The binder covers a mixed surface on acyl-coenzyme A thioesterase 13 from Macrostomum lignano: a largely nonpolar helix face, a neighboring strand, the loop that begins the chain and a small polar patch. The target sequence used here may represent just one domain of the protein.

Target: VACTKNTCTVELAIDTEHANTYGTLHGGLTASLVDTMTTMALVANNSPPGVSVELSVSYMRPAAVGSTLLIHSEIVKLGKSMAFLTSEFRDKESGKLIATGKHIKHL

Starting design, a 90-residue minibinder: MSEREFKEIIFNALVMTLMEMGGFSRSTAVSLAIQFIKGGGMSSENISLEEVREFGLKNPHIVESLLKMDLSPETKEALREAREEIRKAQ

Computed backbone of the complex, before any changes:
Amino acid sequence: VACTKNTCTVELAIDTEHANTYGTLHGGLTASLVDTMTTMALVANNSPPGVSVELSVSYMRPAAVGSTLLIHSEIVKLGKSMAFLTSEFRDKESGKLIATGKHIKHL
Amino acid sequence: MSEREFKEIIFNALVMTLMEMGGFSRSTAVSLAIQFIKGGGMSSENISLEEVREFGLKNPHIVESLLKMDLSPETKEALREAREEIRKAQ
């Protein structure tokens, strides 16, 4: 896993602490990952972390305990006062899309 | 300050921020923080003691935890100066 100028990719092995009562990734934790992982991509680009203006998550598939996520975060647009960020959550083994996130930050 | 000290400070600050801001367990926060640092997310070039002090001022929630680390006396003194300024501003 690596950070580039505009991207950062991390892995998360899903354990019981990450799961809801159905044994799949908790939606609230997914939102926290969008927030923090897109901010990490921003900081890796030598930008200040800013403050959140908008955070949105779209959930497509459940992710079960025992699977590993690839979380790919990207700076879509970096303006003078605003940063537009996205994240993509995929199952590492299958490549299937689990969730996407959008994050807008004021710098 | 040394490259080792810089990485230790950033690692601990990131773990604490992930736990506090993201609500992650320590083990999860550690895993994510290691990936960020090893993935080249931060460069550690010519970090001065003044920059350590300024880091502490900007991150008051982690200063006490950083002071518990095995850091050089001069690094700890810079963090203590930040802590004292935070206290005076309260």

The structures and binding effects described here all come from computation, not experiment. Each mutant is built on, and compared with, the best design so far, called the reference. Substitutions always refer to the binder.

## Mutant 1: S31H

Q: What does histidine do at position 31, in the binder's second helix?

A: S31H makes the modelled interaction weaker. The original serine has no consistent contact with the target, and the mutant cannot be placed on the target with confidence. A ring may be harder to accommodate here, but no lost contact explains the result.

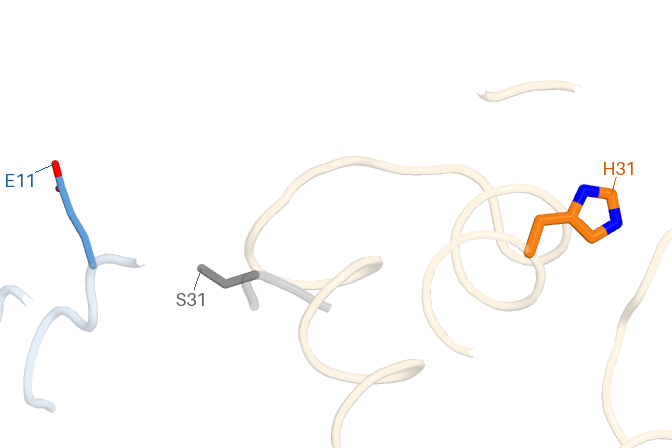
S31H near target E11, with the old side chain in gray, the new one in orange and target residues in blue. Each close-up shows one of several predicted models, with close polar atoms joined by dashes; the description keeps to bonds found in a majority of the models.

## Mutant 2: S27A

Q: What happens when binder S27, in the same helix, loses its hydroxyl?

A: S27A is expected to reduce affinity. The serine only grazes target E17, yet with alanine the binding arrangement becomes uncertain. The hydroxyl may suit these polar surroundings or help stabilize the start of the helix.

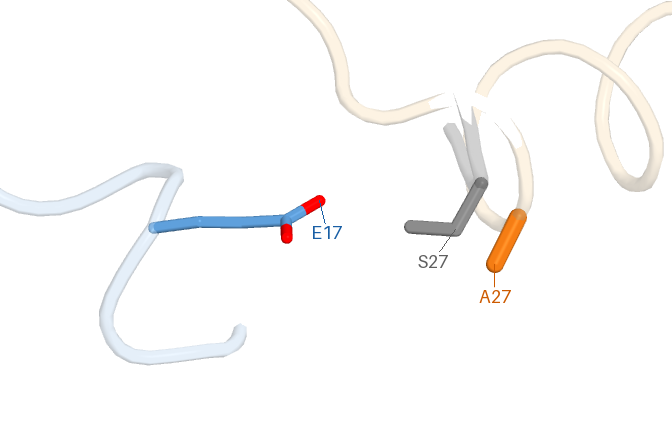
S27A beside target E17.

## Mutant 3: L32I

Q: Is isoleucine interchangeable with leucine at binder position 32?

A: The calculation disfavors L32I. The leucine reaches from the second helix to target V10 and M37, while the mutant has no dependable placement. Isoleucine is similarly hydrophobic but branches closer to the backbone, so shape probably matters here.

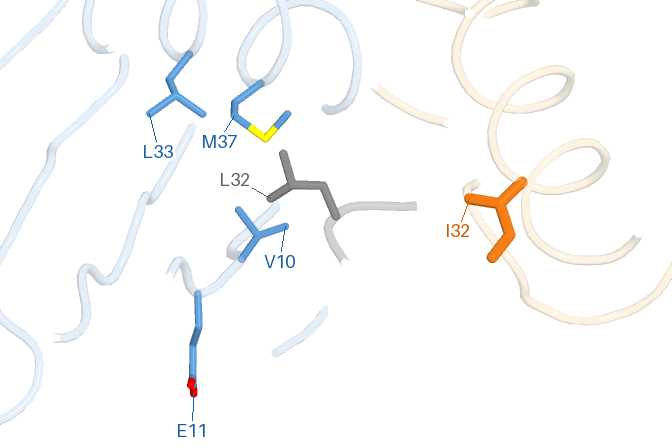
L32I with target V10, E11, L33 and M37.

## Mutant 4: T28E

Q: How does glutamate fare at binder position 28?

A: With T28E, the modelled interaction gets much weaker. The threonine, on the second helix, hydrogen-bonds to target E17 and H18, and no reliable complex emerges without it. Glutamate is probably too long to reproduce those bonds, and it would also bring a negative charge near target E17.

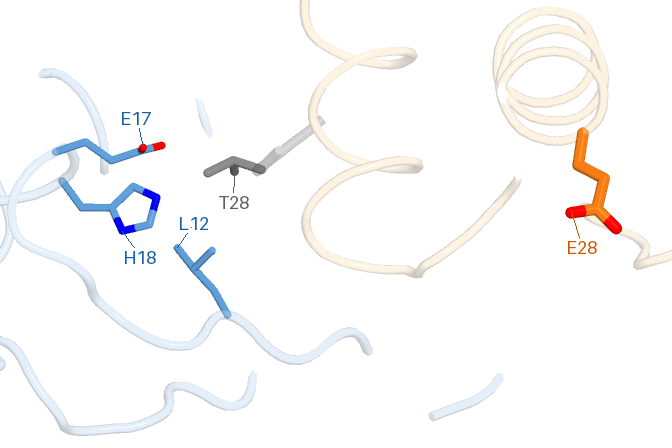
T28E with target L12, E17 and H18.

## Mutant 5: F24Y

Q: What is the effect of adding a hydroxyl to binder F24?

A: Predicted affinity falls with F24Y. From the loop between the first two helices, the phenylalanine nestles against target L29, S32, L33 and T36. The tyrosine version has no trustworthy placement, which suggests that this site fits the plain ring closely and has little room for a polar tip.

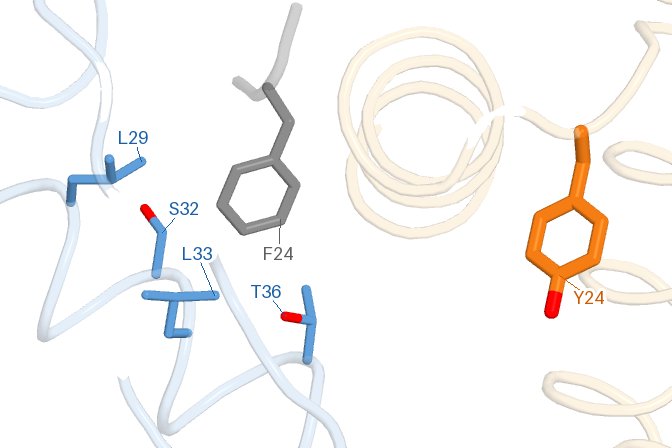
F24Y among target L29, S32, L33 and T36.

## Mutant 6: S31R

Q: What about a long, positive side chain at binder position 31?

A: S31R is disfavored by the calculation. Arginine could in principle pair with nearby target E11, but the model cannot settle on a complex. Both larger replacements fare worse than a serine that makes no steady contact, hinting that small size is useful here.

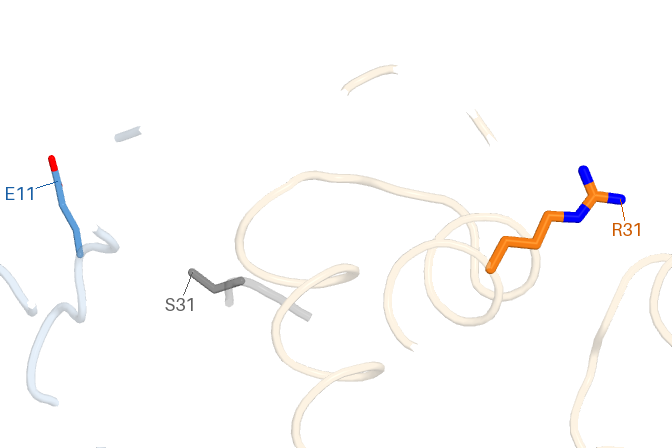
S31R near target E11.

## Mutant 7: L32W

Q: How does binder position 32 respond to a large aromatic ring?

A: L32W weakens the modelled interaction. The leucine's fit against target V10 and M37 gives way to an uncertain arrangement. Taken with the isoleucine result, this implies that hydrophobicity alone is not enough and that the site prefers leucine's size and shape.

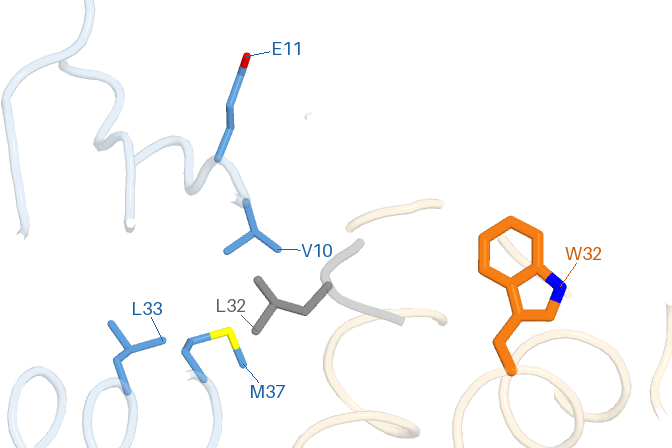
L32W with target V10, E11, L33 and M37.

## Mutant 8: S27L

Q: What does leucine do in place of binder S27?

A: S27L is expected to reduce affinity sharply. The serine's light touch on target E17 is replaced by no credible docking at all. Like alanine, leucine lacks the hydroxyl, and its extra nonpolar bulk beside a charged residue may explain the larger penalty.

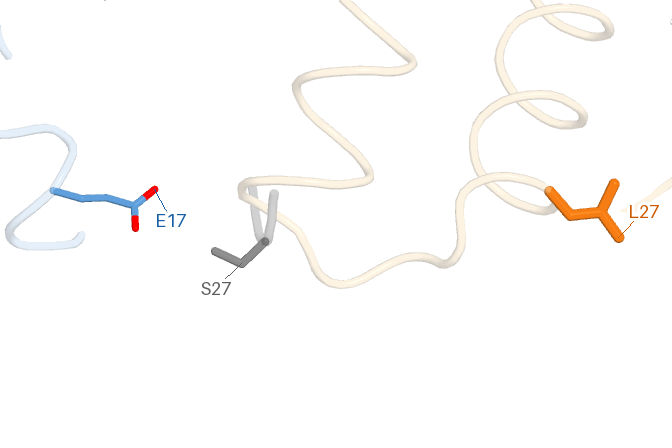
S27L beside target E17.

## Mutant 9: F36Y

Q: Can tyrosine stand in for binder F36, in the second helix?

A: The modelled interaction gets weaker with F36Y. The phenylalanine rests against target C3, C8, M40 and A44, whereas the mutant's position on the target is unresolved. Burying a hydroxyl among these nonpolar side chains is plausibly costly.

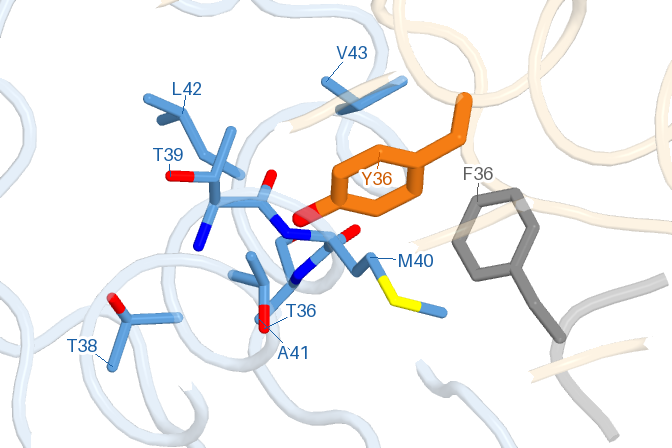
F36Y with a stretch of target helix that includes T36, T39, M40 and V43.

## Mutant 10: F11L

Q: What follows from replacing binder F11, in the first helix, with leucine?

A: F11L is expected to enhance affinity, and it becomes the reference. Neither side chain makes a lasting contact with the target, so the interface offers no direct explanation. Leucine may alter how the binder's own helices fit together.

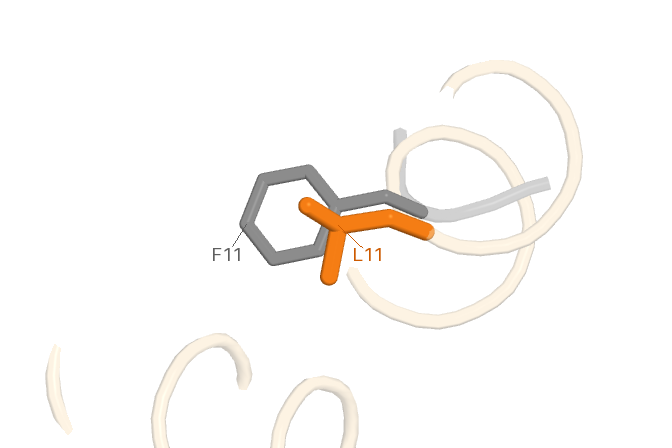
F11L, with no target residue close enough to be shown.

## Mutant 11: F24L

Q: How does leucine compare with the ring at binder position 24?

A: F24L makes the modelled interaction weaker. Phenylalanine spans target L29, S32, L33 and T36, but leucine reaches only L33. With tyrosine also disfavored, the site seems to call for a broad ring without a polar group.

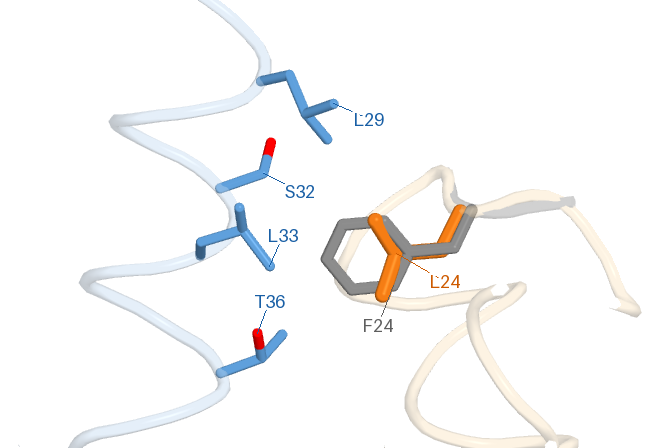
F24L among target L29, S32, L33 and T36.

## Mutant 12: Q35L

Q: What happens when binder Q35, in the second helix, becomes nonpolar?

A: The calculation strongly disfavors Q35L. The glutamine lies against target V1, V10 and E11 and hydrogen-bonds to the backbone of E11. Leucine's side chain cannot form that bond, a likely reason why the mutant finds no convincing placement.

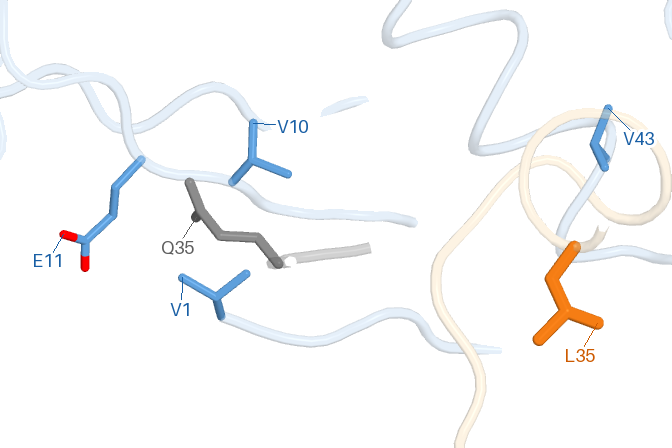
Q35L with target V1, V10, E11 and V43.

## Mutant 13: D70N

Q: What does removing the charge from D70, in a binder loop, do?

A: With D70N, the modelled interaction gets much stronger, and the reference now carries F11L/D70N. Neither aspartate nor asparagine contacts the target steadily, but the binder shifts its position.

Binder L18 moves from target T36 to M40, and binder M21 gains contact with target T39 and M40. Meanwhile, binder L32 leaves target M37, and binder Q35 no longer rests on target V1. The benefit may come from the new nonpolar packing around target M40, though the contacts do not show how the substitution causes the shift.

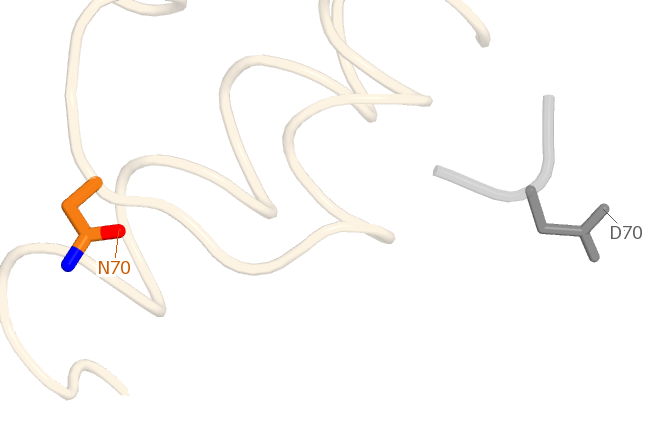
D70N, with the earlier binder overlaid on the new arrangement and no target residue near enough to draw.

## Mutant 14: Q35E

Q: How does glutamate, close to glutamine in shape, behave at binder position 35?

A: A large drop in affinity is predicted for Q35E. In the reference, the glutamine touches target V10 and E11, hydrogen-bonds to the backbone of E11 and pairs its own backbone with that of target A2. The mutant yields no reliable complex.

Glutamate, like leucine, lacks the amide's hydrogen-bond donor, which could explain both results. It may also be repelled by target E11.

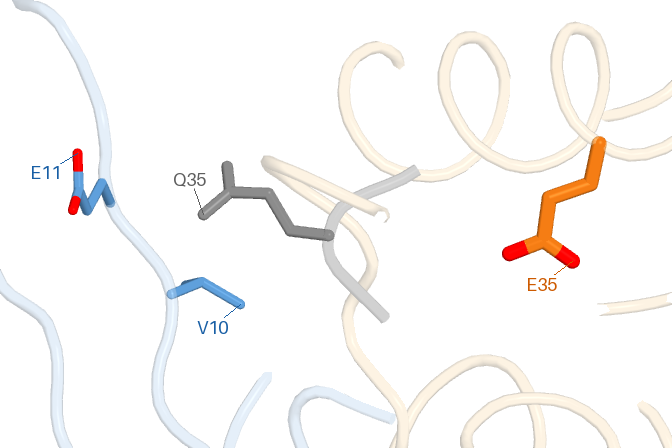
Q35E beside target V10 and E11.

## Mutant 15: E50A

Q: What comes of trimming binder E50, in the third helix, to alanine?

A: E50A greatly weakens the modelled interaction. Neither residue holds a contact with the target, yet the binder shifts and reverses the exchanges seen with D70N.

Binder L18 returns to target T36, binder L32 to target M37 and binder Q35 to target V1. Binder L18 and M21 both lose target M40, and M21 also loses target T39. This supports the idea that packing around target M40 is valuable, although the glutamate's role remains unexplained.

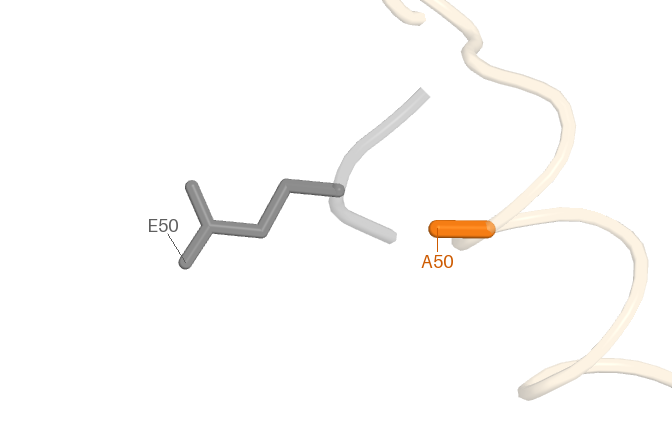
E50A, with the earlier binder overlaid on the new arrangement and no target residue within drawing range.

## Mutant 16: T28Q

Q: How does a neutral amide fare at binder position 28?

A: T28Q is strongly disfavored by the calculation. Threonine hydrogen-bonds to target E17 and H18, while glutamine bonds to and leans on H18 but loses E17.

Elsewhere, binder L18 loses target M40, binder F24 loses target S32, and binder F36 loses its backbone bond to target A2. A new backbone bond between binder G40 and target V1 evidently does not compensate. Since glutamine and glutamate both do badly, excess length is a likelier shared cause than charge.

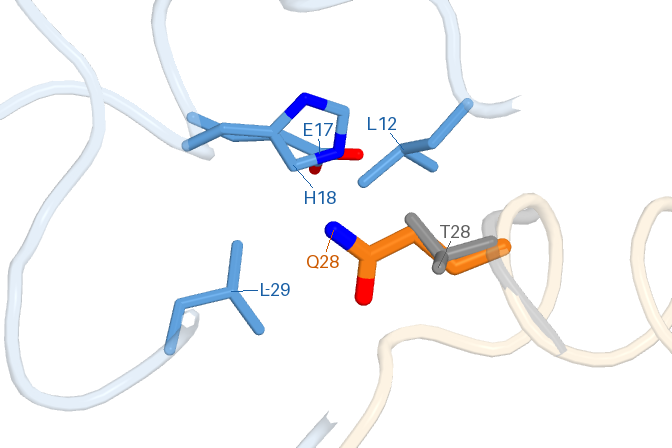
T28Q with target L12, E17, H18 and L29.

## Mutant 17: F36L

Q: What does a smaller hydrophobic side chain do at binder position 36?

A: F36L leaves predicted affinity about the same, and the substitution is not carried forward. Phenylalanine touches target C3, C8 and M40 and makes a backbone bond with target A2. Leucine retains only the M40 contact, and binder L18 loses its own contact with that methionine.

The contacts do not explain why these losses cost so little. Given the tyrosine result, staying nonpolar may matter more here than being aromatic.

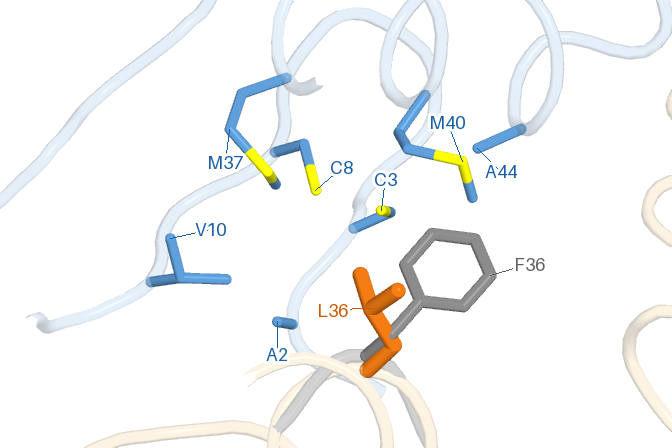
F36L with target residues including A2, C3, C8 and M40.

## The final design and the target's preferences

The best design is F11L/D70N, which the calculation favors by a wide margin over the start and models with a confident interface.

Final design: MSEREFKEIILNALVMTLMEMGGFSRSTAVSLAIQFIKGGGMSSENISLEEVREFGLKNPHIVESLLKMNLSPETKEALREAREEIRKAQ

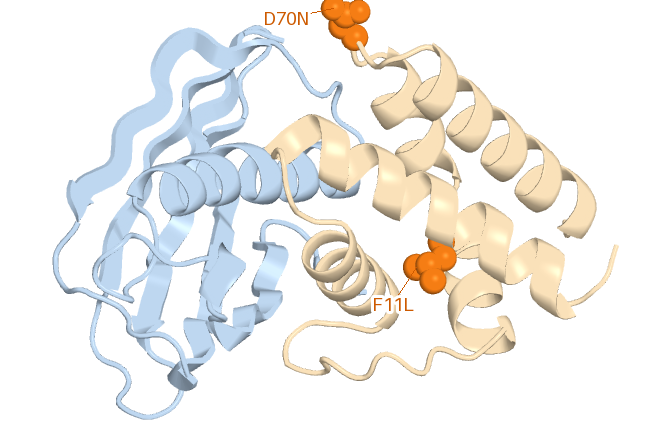
The final complex, with the target in pale blue, the binder in pale orange and the side chains of L11 and N70 as orange spheres.

Along the target's helix face, the predictions favor nonpolar packing. Binder F24 covers target L29, S32, L33 and T36, while binder L18, M21 and F36 gather around target M40. Position 24 does best with phenylalanine, and position 36 accepts phenylalanine or leucine. Against target V10, binder position 32 prefers leucine.

At the polar patch, the predictions favor short hydroxyl-bearing side chains: binder T28 bonds to target E17 and H18, with serines at binder positions 25 and 27 beside E17. Binder position 35 does best with glutamine, whose amide can bond to the backbone of target E11.

Other contacts in the final model were not probed directly. The backbone of binder residues 35 to 37 pairs with target V1 and A2, and binder H61, I62, S65, L66, K68 and M69 cover the target between V43 and P49. Away from direct contact, the calculation favors binder L11, N70 and E50, whose effects appear indirect.

On the binder, the predictions argue against tyrosine at 24 or 36, leucine at 24, nonpolar residues at 27, longer side chains at 28, bulk at 31, isoleucine or tryptophan at 32, and loss of the amide at 35.